Mutations at the interface of a helical minibinder

An arginine on a target helix stands out at this binding site, a positive charge among leucines and prolines. The target is a methylated-DNA-[protein]-cysteine S-methyltransferase DNA binding domain-containing protein from Alteromonadales, and an 88-residue minibinder meets it with two helices.

Target sequence: MIKHVESLSETDKLTPAERIWHTVRLIPPGKVAAYGKIADLAGLPGRARYVGYCLRNLPDSLTLPWHRVLLSSGQIAFKAGTPQAIRQQALLENEHVRVSNNRVNLTEFGWQPSLDVLLHELVF

Starting binder sequence: SKEEKMVHNRLEMEVGFLAYVKRELEARLRARRKYGSTGKLEYEIRQYRVLFRKVERKIERLIEEHKEKFPKVVRKYRRQFEELLKGQ

Backbone model:
């Protein structure tokens, strides 16, 4: 092969799951997003449960800040006191995100992507 | 139809993203009507209008590029796209 040329098929290869994973990767440290917000930003409005599925089925080769994704109330989706909830809380607190009663204040820590991010990171 | 599915997914997600942008714009327009204008609110309205038009043009290009090869897929999403353009 003398050259590697990608056409519209390269940009068309992103599956819904891959777009969700890409969107989650963009959440900066110290910020969080609800499952429904991730679905909206990925172009899949109303599919918050599908976001949860995609995060549970993350390929081993992919490292993402899954800990920054929460329920719309700001609650950690794992039951309070479970090892998974405790681990997620620790990851968030390492990024200076306050967790109280298994919940994060989305007004204080919610991710608000800028126009620049929307145009250049979430449009392929 | 692997190529057809890729085109379907792309149009679905771009139209879905346009729906998100429209919703964010409309919420800010409602806030302006109810509570009045602020500099920040006017800036956000302008930003979402710019974003809406950029995504709109991208969808138009995708429709033109695929309408002859995949007319059924394009027809499906053209209808949804045209609904989103109402009032804009």
């Amino acid at each position: 092969m003398i050259k590697h040329v990608e056409s519209l098929s390269e940009t068309d290869k992103l599956t819904p799951a891959e777009r969700i994973w890409h969107t989650v990767r963009l959440i900066p440290p110290g910020k969080v997003a609800a499952y429904g917000k991730i679905a909206d930003l990925a172009g899949l409005p109303g599919r918050a449960r599908y976001v949860g599925y995609c995060l549970r089925n993350l390929p081993d080769s992919l490292t993402l800040p899954w800990h920054r994704v929460l329920l719309s109330s700001g609650q950690i989706a794992f039951k309070a006191g479970t090892p998974q909830a405790i681990r997620q809380q620790a990851l968030l607190e390492n990024e200076h995100v306050r967790v109280s009663n298994n919940r994060v204040n989305l007004t204080e820590f919610g991710w608000q992507p800028s126009l620049d991010v929307l145009l250049h990171e979430l449009v392929f | 139809s692997k190529e057809e599915k890729m085109v379907h997914n792309r149009l679905e997600m771009e139209v879905g993203f346009l729906a998100y942008v429209k919703r964010e714009l409309e919420a800010r327009l409602r806030a302006r009507r109810k509570y009045g204008s602020t500099g920040k609110l006017e800036y956000e309205i302008r930003q979402y209008r710019v974003l809406f038009r950029k995504v709109e043009r991208k969808i138009e290009r995708l429709i033109e590029e695929h309408k002859e090869k995949f007319p059924k897929v394009v027809r499906k999403y053209r209808r949804q796209f045209e609904e989103l353009l109402k009032g804009q």

Every structure and effect here comes from computational prediction, and none has been confirmed by experiment. All mutations are in the binder. Each mutant is built on and compared with the incumbent, the best design so far.

The first mutant, Phe17Gln, replaces a helix 1 ring that rests against target Leu118 and Val123. Computed binding goes down. The glutamine hydrogen-bonds to target Arg19 and the Leu41 backbone and touches Ala42, Gly43, Val123 and Phe124, but these contacts apparently do not repay the loss of a large hydrophobic side chain.

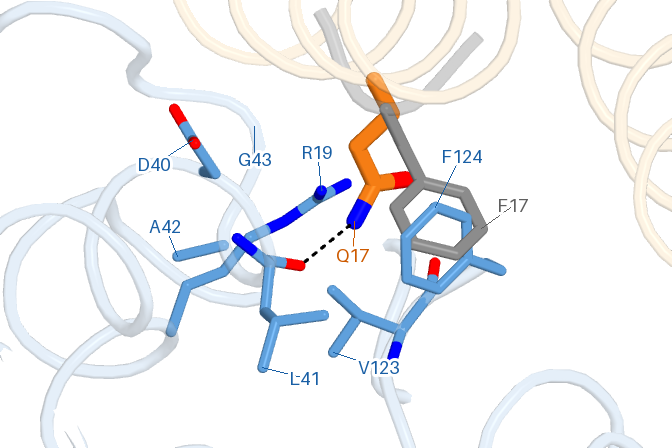
Phe17Gln, with the old side chain in gray, the new one in orange and target residues, including Arg19, Leu41 and Val123, in blue. These views use one predicted model apiece and draw its polar contacts as dashes; a bond that most other predictions lack is treated as absent in the text.

Arg10Asp/Gly16Lys alters two helix 1 residues: Arg10 forms a salt bridge with target Asp12, and Gly16 grazes target Gly43 and Pro45. The mutant scores far below the incumbent and has no reliable pose. Repulsion between the aspartates or crowding by the lysine could be responsible.

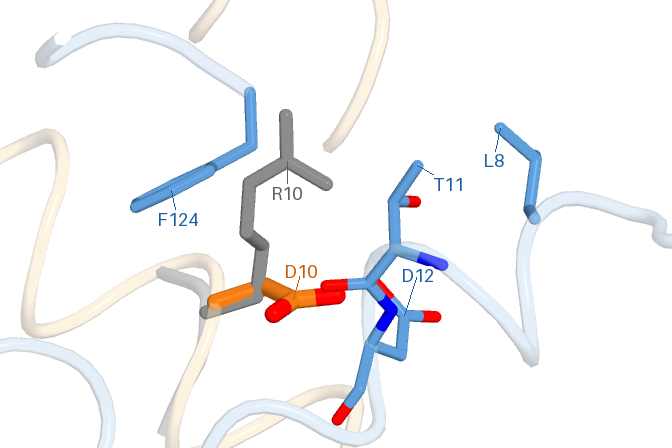
Arg10Asp, overlaid on the incumbent's pose, near target Thr11 and Asp12.

Phe17Glu puts an acid in place of the ring that meets target Leu118 and Val123. The modelled interaction gets much weaker, and the binder cannot be placed with confidence. Burying a charge in this hydrophobic patch probably costs more than burying the neutral glutamine.

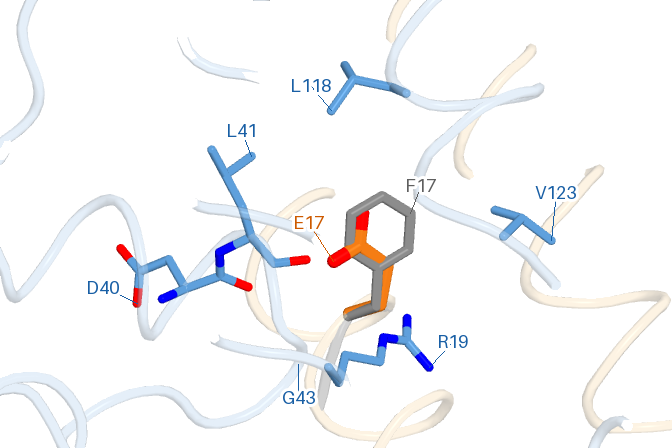
Phe17Glu, overlaid on the incumbent's pose, with target Arg19, Leu118 and Val123.

Tyr20Phe removes the hydroxyl from a helix 1 ring lying against target Asp40 and Leu41. Computed binding is essentially unchanged, and the tyrosine stays. Phenylalanine keeps the same contacts, suggesting that the hydroxyl adds little.

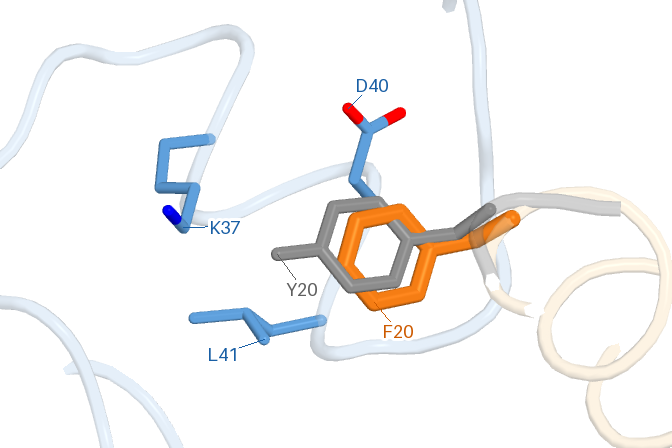
Tyr20Phe beside target Lys37, Asp40 and Leu41.

On helix 2, Gln47Phe/Tyr48Lys replaces a glutamine that leans on target Leu115 and a tyrosine that just reaches target Leu118. The pair is predicted to diminish binding sharply. No dependable pose emerges; either added bulk at position 47 or a charge at position 48 may suit these leucines poorly.

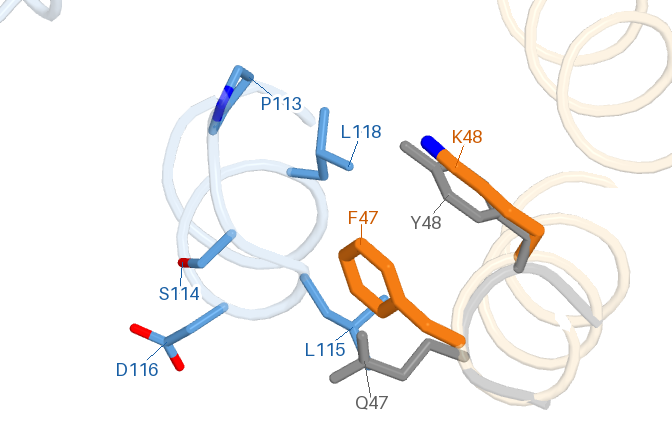
Gln47Phe/Tyr48Lys, overlaid on the incumbent's pose, near target Leu115 and Leu118.

Tyr20Asn exchanges the ring lying on target Asp40 and Leu41 for a short amide. Computed binding goes down steeply, leaving the binder's placement uncertain. Since phenylalanine is tolerated here, the ring's broad packing surface is probably what matters.

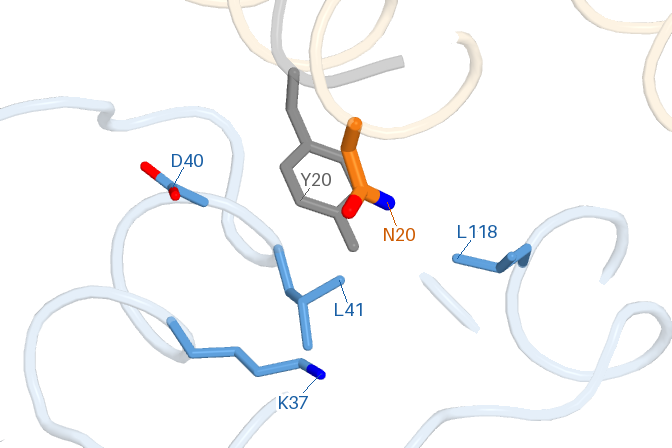
Tyr20Asn with target Lys37, Asp40, Leu41 and Leu118.

Met13Asn changes a helix 1 methionine nestled among target Pro16, Arg19 and Leu44. This mutant scores far below the incumbent. It yields no trustworthy pose, plausibly because asparagine is too short and polar to fill the space that methionine occupies.

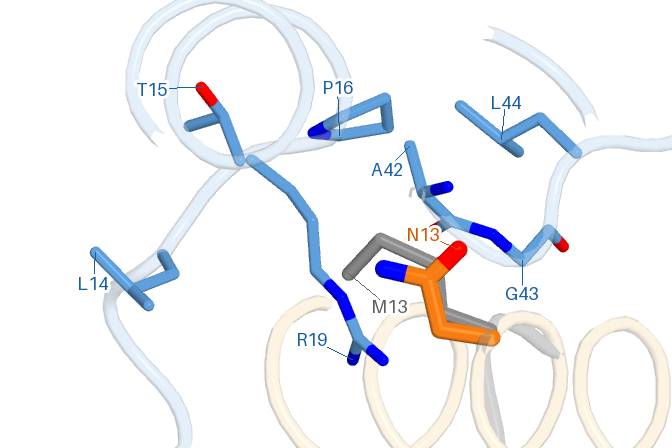
Met13Asn, overlaid on the incumbent's pose, among target Pro16, Arg19 and Leu44.

Arg10Gln neutralizes the residue that touches target Asp12 and forms a salt bridge with it. The modelled interaction gets stronger, and the mutant becomes the incumbent. Gln10 still lies against Asp12 and now hydrogen-bonds to its backbone, which may suit this loop better than a charge pair made by a long, flexible arginine.

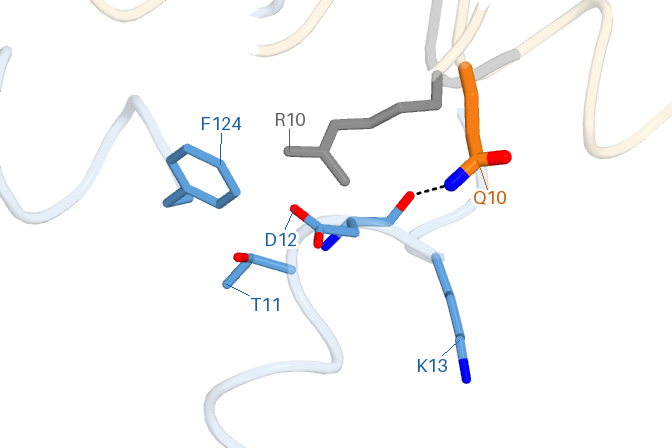
Arg10Gln beside target Thr11, Asp12 and Lys13.

Glu44Val/Tyr48Lys alters helix 2, where Glu44 brushes target Leu115 and Tyr48 now sits against target Leu115 and Leu118. Computed binding goes far down, with no reliable pose. Both mutants containing Tyr48Lys fare badly, which casts suspicion on a charge beside the leucines, although neither isolates that mutation.

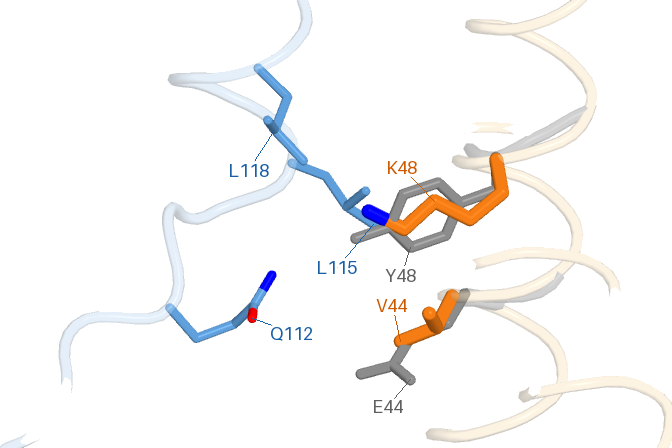
Glu44Val/Tyr48Lys, overlaid on the incumbent's pose, with target Gln112, Leu115 and Leu118.

Tyr20Met/Lys54Leu replaces the ring on target Asp40 and Leu41 together with a helix 2 lysine lying along target Leu119. The modelled interaction gets much weaker. Met20 keeps only Asp40, Leu54 scarcely reaches Leu119, and a salt bridge from binder Lys58 to target Asp12 is among the losses elsewhere. Poorer packing at either mutated position could contribute.

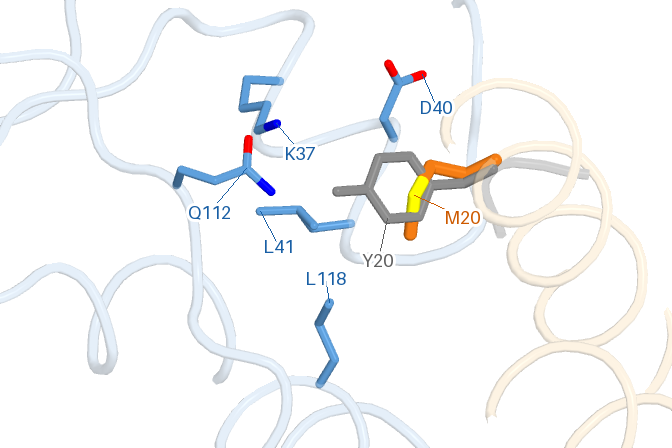
Tyr20Met near target Lys37, Asp40 and Leu41.

Met13Arg/Val50Tyr changes the methionine among target Pro16, Arg19 and Leu44, plus a helix 2 valine with no consistent target contact. The result scores far below the incumbent. Tyr50 reaches target Leu119, while Arg13 touches target Arg19 and hydrogen-bonds to the Leu122 backbone but leaves Pro16 and Leu44. Binder Gln10 also loses its hydrogen bond, and binder Glu12 switches from target Arg47 to Arg19. Helix 1 seems to be unseated, though the effects of the two mutations cannot be separated.

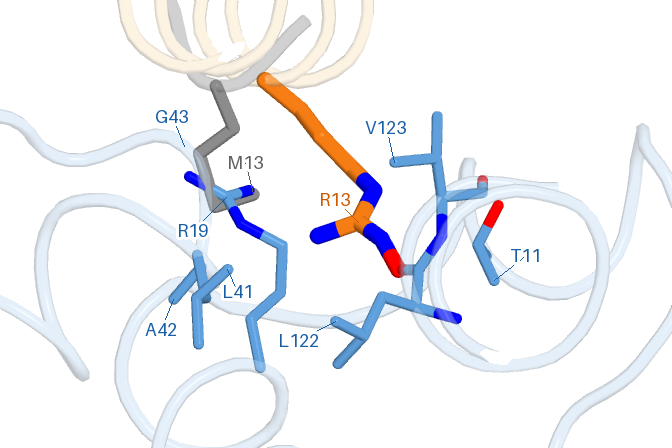
Met13Arg with target Arg19, Leu122 and Val123.

Gln47Gly removes the helix 2 side chain that leans on target Leu115. The mutation is predicted to boost binding and joins Arg10Gln in the incumbent. Glycine makes only glancing contact with Leu115, so no new interaction explains the gain; a small residue may simply let the helix settle more comfortably.

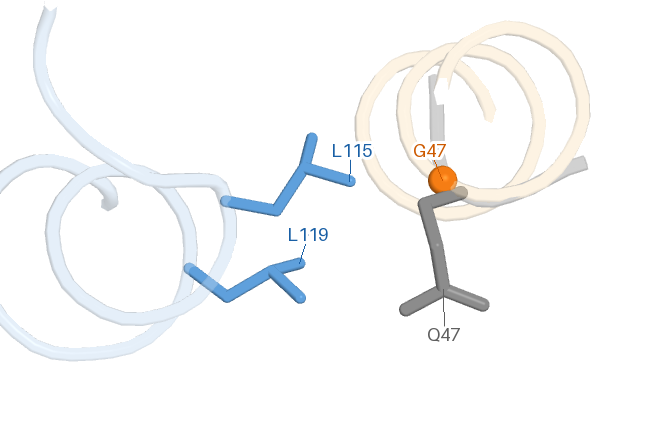
Gln47Gly beside target Leu115 and Leu119.

In Met13Ile/Lys58Glu, the outgoing methionine contacts target Thr15, Pro16, Arg19 and Leu44, while the helix 2 lysine lies on target Phe124 and hydrogen-bonds to its backbone. Computed binding goes down. Ile13 keeps Arg19 and Leu44 and gains Phe124 but loses Thr15 and Pro16, and Glu58 sits near the like-charged target Asp12. Both the branched side chain's fit and charge repulsion are plausible causes.

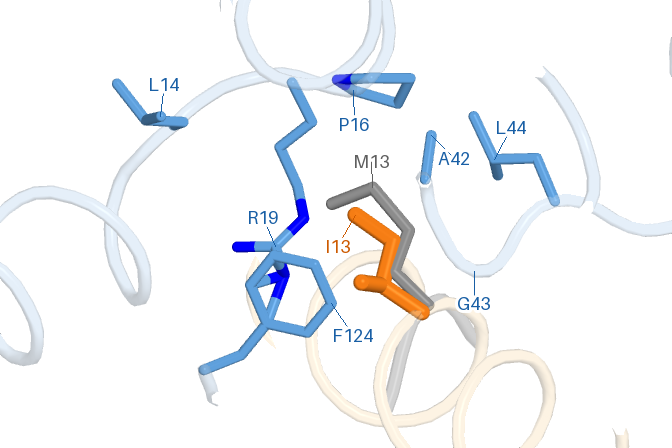
Met13Ile among target Pro16, Arg19, Leu44 and Phe124.

Phe17Gly strips away the ring, which in this incumbent contacts target Leu41, Leu118 and Leu122. The modelled interaction gets weaker. Glycine only skims target Gly43 and Phe124, and although binder Val55 picks up Phe124, lost hydrophobic packing again seems the likely cost.

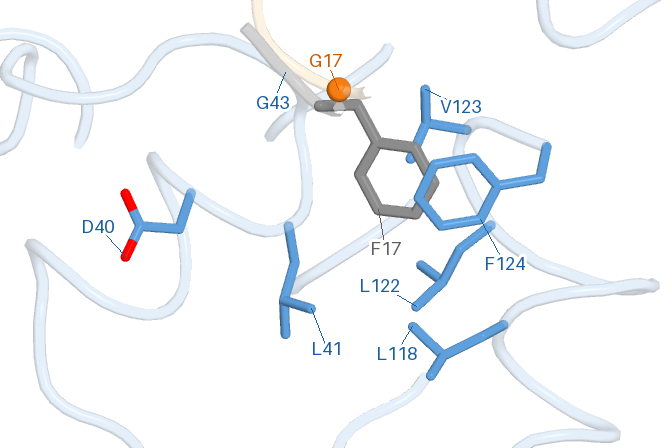
Phe17Gly with target Leu41, Leu118, Leu122 and Phe124.

Tyr48Val shortens a residue that now hydrogen-bonds to target Gln112 as well as covering Leu115 and Leu118. The mutant scores below the incumbent. Valine retains only a faint touch on Leu115, suggesting that hydrophobic character without tyrosine's reach or hydroxyl is not enough.

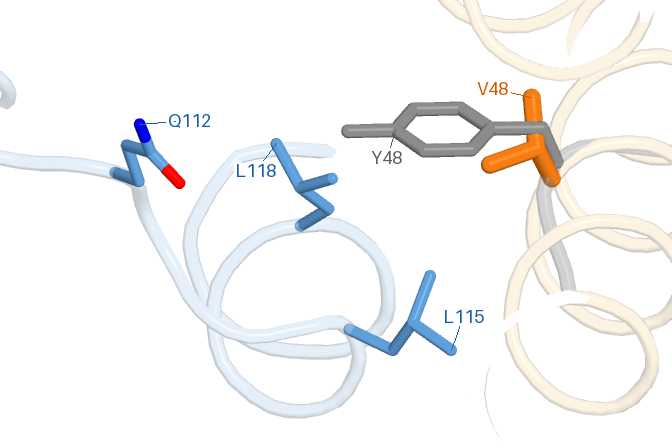
Tyr48Val beside target Gln112, Leu115 and Leu118.

Asn9Asp/Glu14Ser alters helix 1, where Asn9 rests on target Pro16 and Glu14 forms a salt bridge with target Arg19. Computed binding goes up, and both mutations are carried forward. Asp9 stays on Pro16, while Ser14 gives up the bridge and grazes target Phe124. Binder Gln10 and Lys54 gain hydrogen bonds to the target backbone at Leu14 and Leu119, respectively, and binder Phe17 reaches Phe124. In exchange, Lys54 loses its packing on Leu119 and binder Lys58 its hydrogen bond. The gain may reflect this wider adjustment and cannot be assigned to either mutation alone.

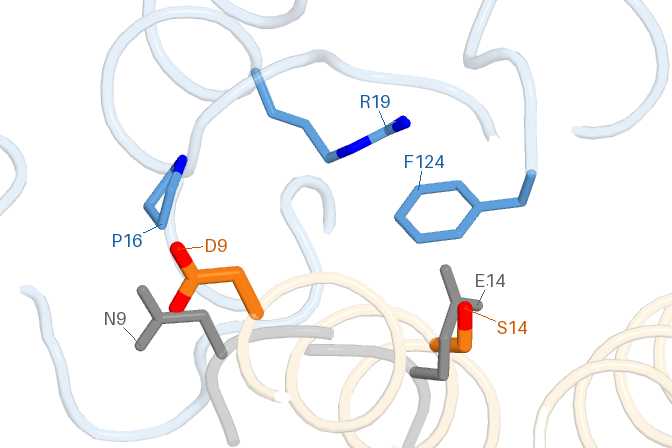
Asn9Asp/Glu14Ser with target Pro16, Arg19 and Phe124.

Arg23Tyr/Lys67Gln replaces a helix 1 arginine that forms a salt bridge with target Asp40 and a helix 2 lysine with no lasting target contact. The mutant scores about level with the incumbent, which is retained. Neither new residue engages the target steadily, so this salt bridge appears dispensable.

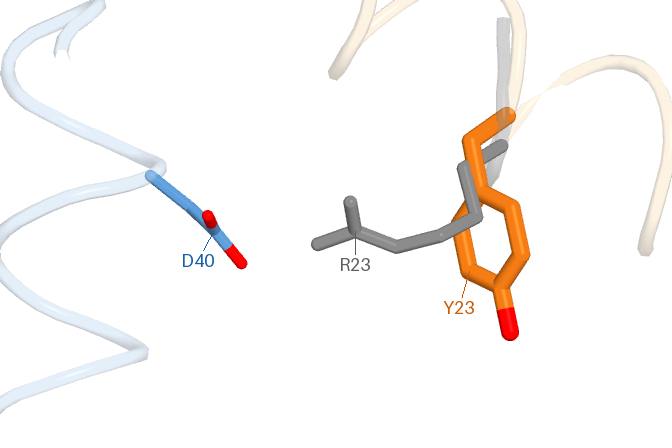
Arg23Tyr near target Asp40.

The best design overall carries Asn9Asp/Arg10Gln/Glu14Ser/Gln47Gly. It scores far above the starting binder, and its interface is predicted with confidence.

Final binder sequence: SKEEKMVHDQLEMSVGFLAYVKRELEARLRARRKYGSTGKLEYEIRGYRVLFRKVERKIERLIEEHKEKFPKVVRKYRRQFEELLKGQ

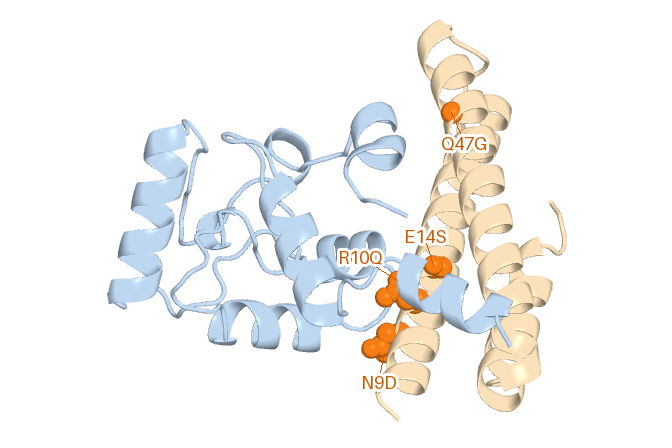
The whole final complex, with the target in pale blue, the binder in pale orange and the side chains that differ from the start as orange spheres.

The predictions favor a binder that covers this target's hydrophobic surface with large, uncharged side chains. On helix 1, that means methionine at position 13 against target Pro16, Arg19 and Leu44, phenylalanine at 17 among target Leu41, Leu118, Leu122 and Phe124, and an aromatic ring at 20 over target Asp40 and Leu41. On helix 2, tyrosine is preferred at 48, reaching target Gln112, Leu115 and Leu118, with glycine beside it at 47. Binder Leu51 on target Leu118 and Leu119, and binder Glu12 paired with target Arg47, are present in the final interface but untested by mutation.

Around this core, the predictions favor a neutral glutamine at position 10 that bonds to the target backbone, and aspartate at 9 together with serine at 14. The starting salt bridges from positions 10, 14 and 23 appear unnecessary. The changes to avoid are small, polar or charged replacements at 13, 17, 20 and 48, since every mutant carrying one is predicted to bind more weakly.